# A nanobody against a helix-turn-helix regulator

The target is a helix-turn-helix transcriptional regulator from Gammaproteobacteria, or possibly one domain of it.

Target sequence: MGKITQGEALRKLRVEVLGLKQDEYAKLVSVSRKTLSDVENNRGNYSADIINKIFKPFGLQTGLVPISKSLIASLFS

Starting nanobody: QVQLQESGGGLVQAGGSLRLSCAVSGSILSINVSGWYRQAPGKQREFVASILSGGDTLYRDSVKGRFTISRDNAKNTVYLQMNSLKPEDTAVYYCNALVRLRSRGGALEVYWGQGTQVTVSS

Co-folded model of the target and the binder:
């Protein structure tokens, strides 16, 4: 089944693509090991800044997606 | 239909050098992360080196200063230059890549190569 949480995806990327332990990855992306563990385990809420730091090694960042087509039109008209 | 193909392995005397290549073929937008792993008989596959989205590199401690990973984005090819080889470096070397696909809305997928044998004689 291809559906996984963002935290599960992060853990798979950290382990399978980079082969780093949590403490090593936390240093790489400049967050605490606790923050990384919480994100991987879907605990708590985190700023876009934190999420962007954590996913930057993979070339990913947060973005806005429209809730509806009318919202897109109003922002870019 | 994305494929990774390693090449450049072989037999070399201790102290020698080899350059591994990993060519990524298929309809892709980018290689976001790529790296090299190795597996000796009876052992778990272990990380060797990776090159990140921004170009920063990571190395296993035991290969730092001897191995250099690089990438040629125009050729969609990742390289591992291995210098000062030791018998302990003997393994099958696999590349992997986190690839952004041209189709499926730019989906990210991980692909692995088939492996290339590196044998370092004493």
């Amino acid at each position: 089944m291809g559906k996984i949480t963002q935290g599960e995806a992060l853990r798979k990327l950290r382990v399978e693509v980079l082969g780093l332990k949590q403490d090593e990855y936390a240093k790489l992306v400049s967050v605490s090991r606790k923050t990384l563990s919480d994100v991987e385990n879907n605990r708590g809420n985190y700023s876009a800044d934190i999420i962007n730091k954590i996913f930057k090694p993979f070339g990913l960042q947060t973005g806005l997606v429209p809730i509806s087509k009318s919202l897109i039109a109003s922002l870019f008209s | 239909q994305v494929q990774l193909q390693e090449s450049g392995g072989g037999l070399v005397q201790a102290g020698g050098s080899l350059r591994l290549s990993c060519a990524v073929s298929g309809s892709i937008l980018s290689i976001n992360v790529s790296g090299w792993y190795r597996q000796a008989p009876g052992k778990q596959r272990e990380f060797v080196a990776s090159i990140l989205s921004g170009g920063d590199t990571l190395y296993r401690d035991s290969v730092k200063g001897r191995f250099t990973i690089s990438r040629d984005n125009a050729k969609n090819t990742v390289y591992l230059q291995m210098n000062s080889l030791k018998p302990e470096d003997t393994a099958v070397y696999y590349c992997n890549a986190l690839v952004r696909l041209r189709s499926r809305g730019g989906a990210l997928e991980v692909y692995w190569g088939q492996g290339t044998q590196v044998t370092v004689s004493s």

The site on the target combines the hydrophobic helix residues V17, L18 and L28 with the loop residues P57 and F58 and the polar E24, K27 and S30. The starting nanobody meets it with all three CDR loops and framework residue Y37. Numbering is sequential along each chain and follows no antibody scheme. All structures and effects described here are unverified predictions from a structural model.

## CDR2 and the surface around target L28

The binder bearing S50A, D56N and L58V is predicted to engage the target more tightly than the starting design does. Binder S50 only grazed target L18, whereas A50 rests on L28. Binder D56 had no steady partner, but N56 hydrogen-bonds to target S30 and the L28 backbone, plausibly because an amide can donate bonds that a carboxylate cannot. Binder V58 keeps leucine's contact with target L28 and adds E24 and K27.

The pose also shifts, and no single edit can be credited. This variant becomes the parent, the design on which further edits are made.

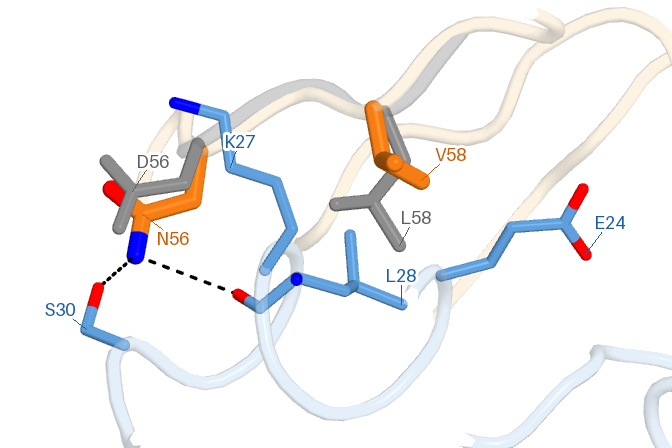
L58V and D56N by target E24, K27, L28 and S30, with the old binder laid onto the new pose (old side chains gray, new orange, target blue). These views use one predicted model apiece and draw its polar contacts as dashes; some don't hold up in repeat predictions, and the text doesn't count them.

## CDR1, CDR2 and the target's P57 loop

Following N32W, V58W and N96V, predicted binding is greatly reduced. In the parent, N32 bonds to the backbone of target P57, V58 lies against E24, K27 and L28, and N96 brushes V17. The variant cannot be placed reliably, perhaps because two tryptophans crowd the interface.

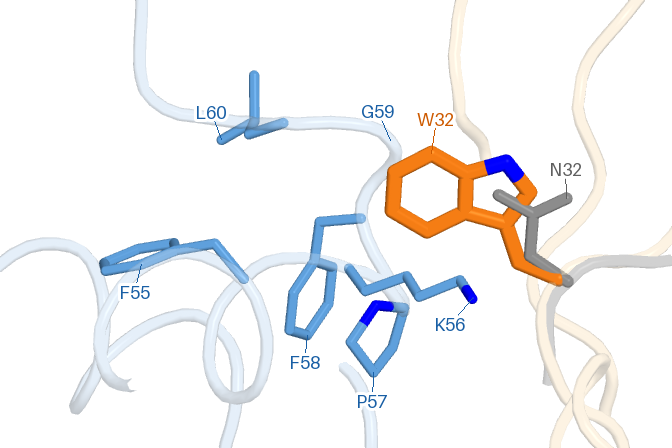
N32W overlaid on the parent's pose, near target K56, P57 and F58.

In the variant with V33N and V110L, the binder's modelled hold is much weaker. The parent's V33 touches target L18 and P57, while its V110 has no steady partner. No dependable pose emerges. An amide may suit that nonpolar patch poorly, though the two edits cannot be separated.

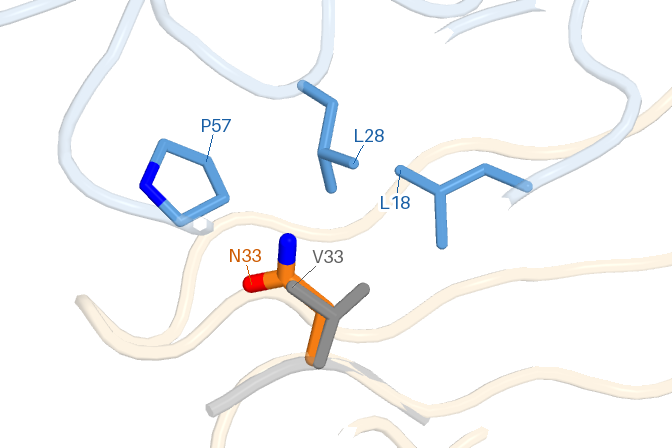
V33N overlaid on the parent's pose, near target L18, L28 and P57.

By the model's reckoning, the variant with L52M and N56K is a weaker binder than the parent. Binder M52 retains leucine's contacts with target L28 and P57 and adds L18. Binder K56 leans on target L28 but makes neither of asparagine's hydrogen bonds, and in the shifted pose binder Y37 lets go of target L18. The extra packing apparently fails to repay these losses.

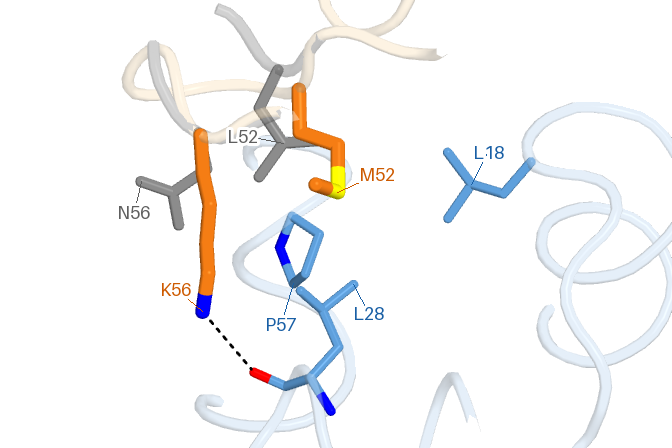
L52M and N56K by target L18, L28 and P57, with the parent laid onto the new pose.

## Target F58 and the neighbouring contacts

The L98K variant's predicted grip is far looser than the parent's. Binder L98 lies against the ring of target F58, and with lysine there the model finds no convincing complex. This edit stands alone, so the loss belongs to it. A likely reason is the cost of drawing a charge out of water onto a hydrophobic surface.

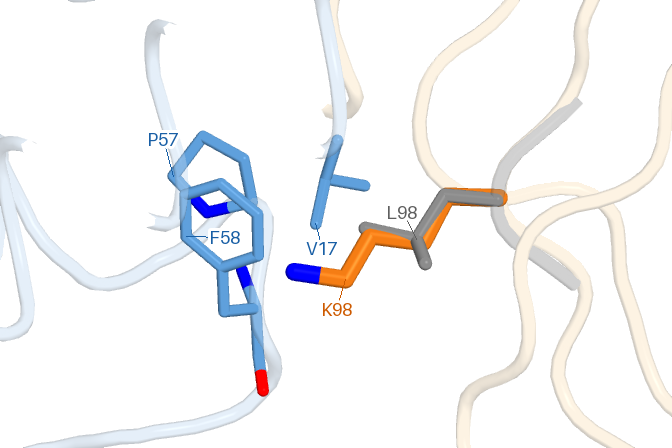
L98K overlaid on the parent's pose, near target V17, P57 and F58.

The binder bearing N32P, V58L and V110I is expected to engage the target far less tightly than the parent does. Proline cannot donate the bond that binder N32 makes to the target P57 backbone, and leucine lengthens the side chain facing target E24, K27 and L28. Binder V110 has no steady contact to lose. Without a reliable pose, the cause remains open.

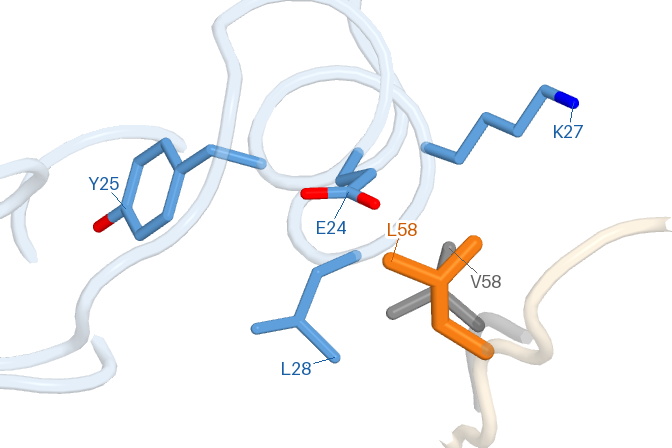
V58L beside target E24, Y25, K27 and L28.

## The margins of the interface

Following Y59V and S103G, computed binding is enhanced. Neither position holds a steady target contact before or after. Elsewhere, binder R60 gains a salt bridge with target E24, while also nearing the like-charged K21. Binder L98 picks up target V17, and binder V33 leaves target L18. The effect seems indirect, and the contacts do not reveal which edit produces it. Both are carried into the new parent.

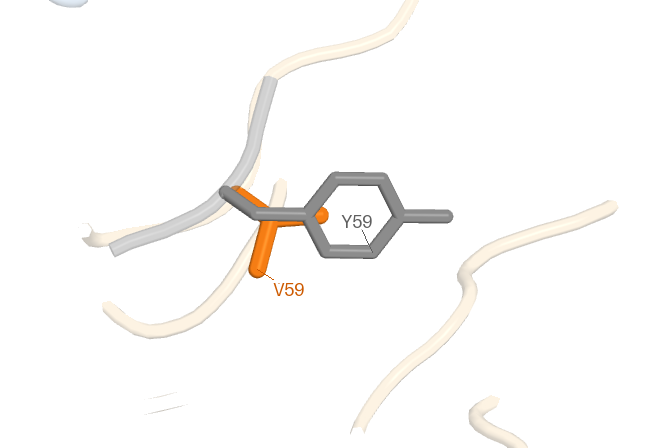
Y59V, with no target residue near enough to be drawn.

## The CDR2 face opposite target E24 to S30

In the A50N variant, the binder's predicted hold is much weaker. The methyl group of binder A50 sits against target L28, and the asparagine variant has no trustworthy pose. A larger, polar side chain probably fits badly so close to a leucine.

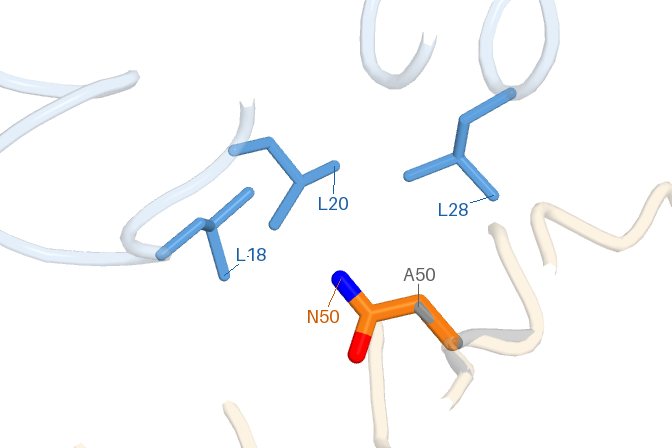
A50N overlaid on the parent's pose, near target L18, L20 and L28.

By the model's reckoning, the N56W variant is a far weaker binder than the parent. In this parent, N56 hydrogen-bonds to target S30, and tryptophan leaves the binder without a clear placement. Taken with the aspartate and lysine variants, this suggests a need for a compact, neutral group that can both donate and accept hydrogen bonds.

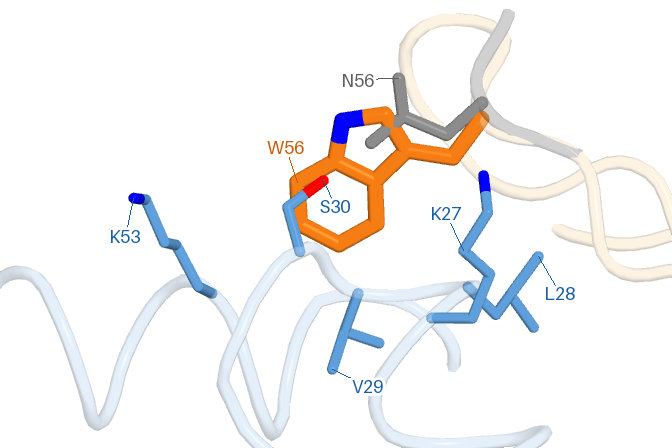
N56W overlaid on the parent's pose, near target K27, L28, V29 and S30.

With A50S, L52I and V58L, the modelled grip is far looser than before. All three binder positions touch target L28 in the parent, with L52 also reaching P57 and V58 reaching E24 and K27. The variant's pose is unresolved. Each edit is conservative, but together they may spoil the fit around one target leucine.

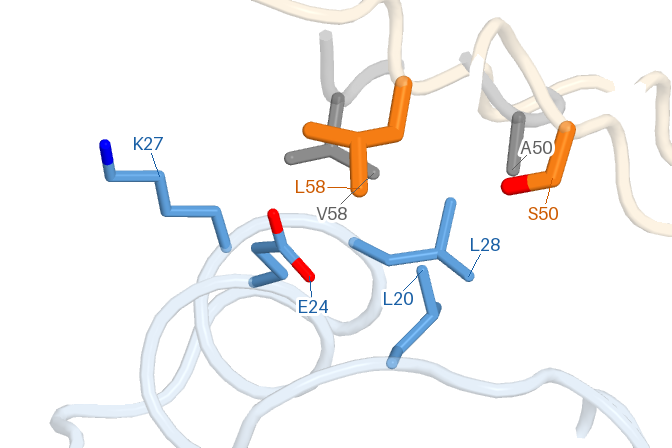
V58L and A50S beside target L20, E24, K27 and L28.

The binder bearing V33A, V58F and N96Q is predicted to engage the target much less tightly than the parent does. Alanine trims the side chain resting on target P57, phenylalanine adds bulk opposite E24, K27 and L28, and glutamine extends a residue that only skims V17. Lost packing and crowding are both plausible, but there is no reliable structure to distinguish them.

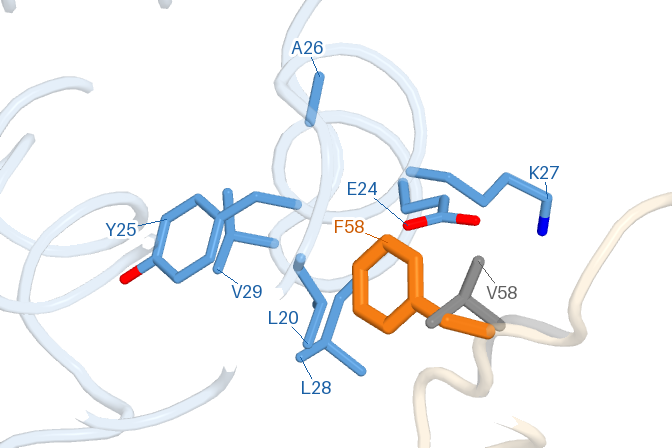
V58F overlaid on the parent's pose, near target L20, E24, K27 and L28.

## Binder I51 and the CDR3 flank

Following I51E and L108S, expected binding is sharply reduced. Binder I51 hardly reaches target L28, whereas binder L108 rests on target F58. The model cannot settle on a complex. Serine presumably gives up that hydrophobic contact, and glutamate may disturb a position that usually faces the nanobody's core.

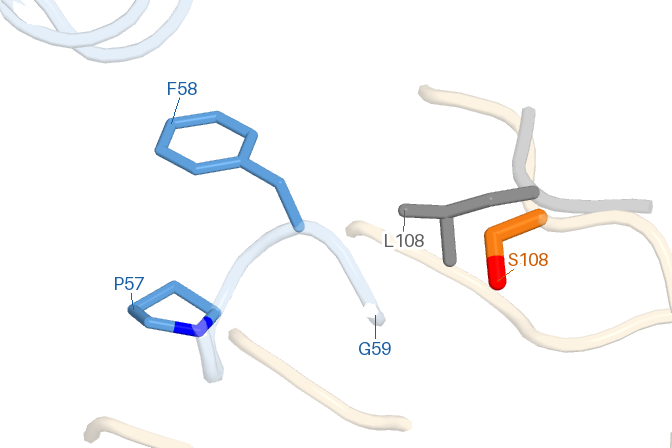
L108S overlaid on the parent's pose, near target P57, F58 and G59.

In the variant with I51Y, N56V and L108F, the computed hold is much weaker. Neither Y51 nor V56 of the binder keeps a steady contact, so the bond to target S30 is gone, and binder residue 108 moves from target F58 to L60. As the pose shifts, binder V33 trades target P57 for V17 and F58, while binder F47 and A50 leave target E24 and L28, respectively. The new contacts seem a poor exchange for those on the helix.

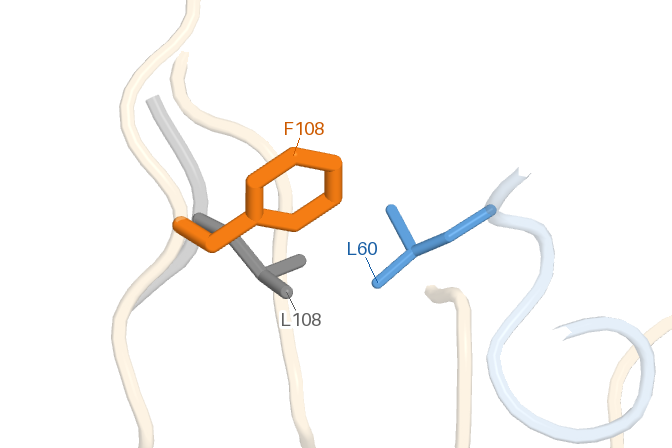
L108F by target L60, with the parent laid onto the new pose.

By the model's reckoning, the variant with I51T and V110L is a far weaker binder than the parent. Binder T51 loses isoleucine's faint contact with target L28, while binder L110 settles on target E16 and V17, where valine only brushed V17. The pose shifts much as in the previous variant, again pulling binder F47 and A50 off the helix. Both variants replace I51, which hints that it supports CDR2, but neither isolates it.

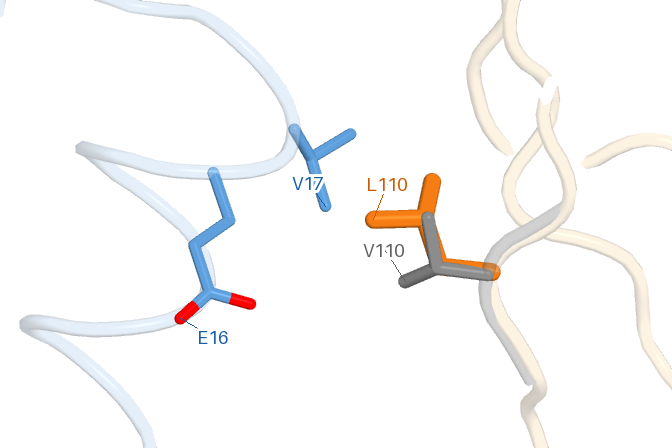
V110L by target E16 and V17, with the parent laid onto the new pose.

## The CDR2 turn and its flanks

With L52I, N56D and V58L, the predicted grip is far looser than before. Binder I52 keeps leucine's contacts with target L28 and P57. However, binder D56 forfeits the bond to target S30, binder L58 misses target K27, and the salt bridge from binder R60 to target E24 disappears. Two like-charge approaches are relieved and binder V110 gains packing on target V17, apparently too little to compensate.

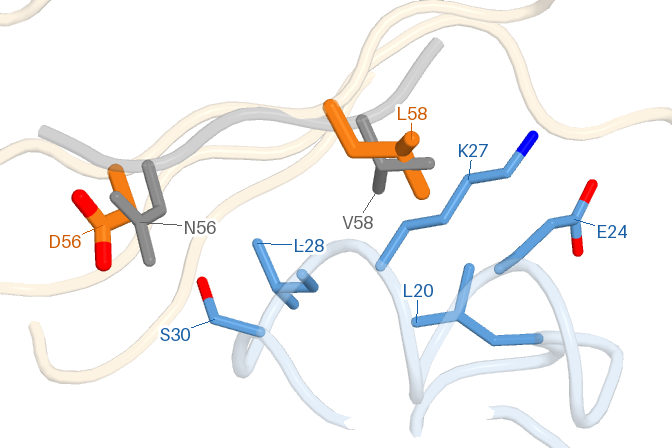
V58L and N56D beside target E24, K27, L28 and S30.

The binder bearing S53P is predicted to engage the target more tightly than the parent does. Neither serine nor proline has a steady target contact, but other residues adjust. Binder N32 now bonds to the backbone of target K56 and lies against P57, and the backbone of binder T57 bonds to target K27, although binder L98 releases target V17. Proline restricts the backbone and may hold the turn in a shape suited to the site. The edit joins the parent.

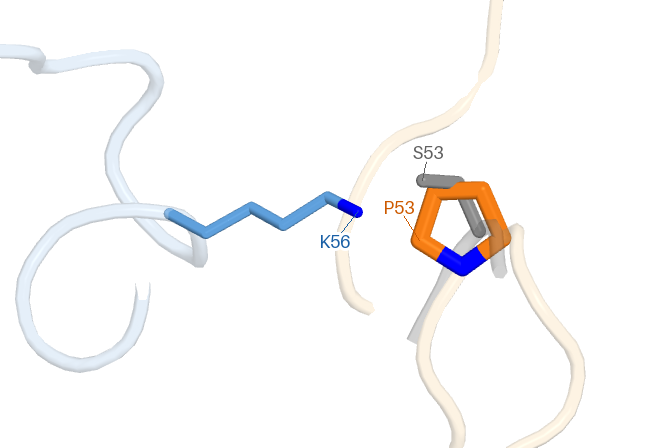
S53P beside target K56.

## Contacts along the target's K56 to G59 stretch

Following N32S, N56L and V110E, modelled binding is greatly reduced. Serine may be too short to match binder N32 at target K56 and P57. Leucine's side chain cannot make the bonds of binder N56 to target S30 and the K27 and L28 backbone, and glutamate brings a charge near target V17. Any of these could explain why no credible pose is found.

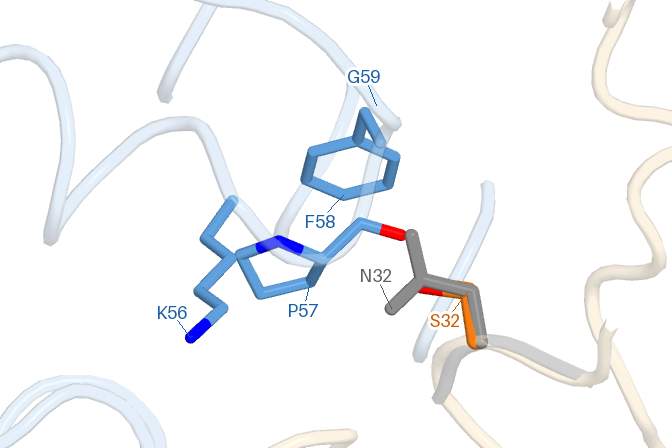
N32S overlaid on the parent's pose, near target K56, P57, F58 and G59.

In the variant with I51F and L98F, the binder's predicted hold is much weaker. The parent's I51 just grazes target L28, and its L98 rests on target F58. Aromatic rings often pair well, yet this variant has no dependable placement. Either new ring may be too bulky for its position.

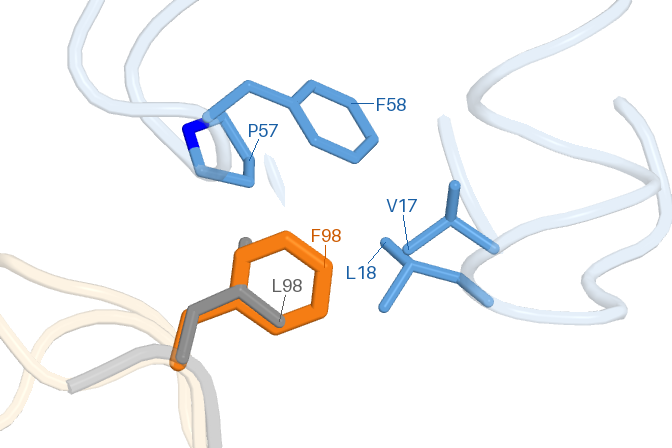
L98F overlaid on the parent's pose, near target V17, L18, P57 and F58.

## The interface as a whole

The best design carries S50A, S53P, D56N, L58V, Y59V and S103G. It is predicted to bind far better than the starting nanobody, with moderate confidence in the modelled interface.

Final sequence: QVQLQESGGGLVQAGGSLRLSCAVSGSILSINVSGWYRQAPGKQREFVAAILPGGNTVVRDSVKGRFTISRDNAKNTVYLQMNSLKPEDTAVYYCNALVRLRGRGGALEVYWGQGTQVTVSS

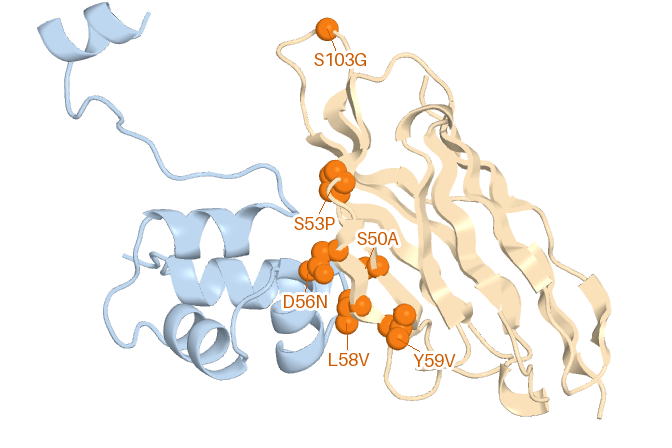
The final complex, with the target pale blue, the binder pale orange and the side chains that differ from the start as orange spheres.

The predictions favor a close nonpolar fit around target L28, made by a small alanine at binder position 50, leucine at 52 and a compact valine at 58. Beside it, they favor asparagine at binder position 56, bonding to target S30 and the nearby backbone. The framework contributes too, with Y37 on target L18, F47 on target L20 and E24, and R60 paired with target E24.

At the target's loop, the favored arrangement sets binder N32 and V33 against P57, with the N32 amide bonded to the target backbone, and the aliphatic binder residues L98 and L108 against F58. Positions without steady contacts also matter: the predictions favor proline at binder position 53 and the pair V59 and G103.

The clearest things to avoid, each modelled as a single edit, are asparagine at binder position 50, tryptophan at 56 and lysine at 98. The predictions also disfavor enlarging binder V58 or replacing binder N32, V33 or I51, although that evidence comes only from combined edits. Extra packing at the edge of the site is not expected to help when it comes at the cost of the contacts around target E24, L28 and S30.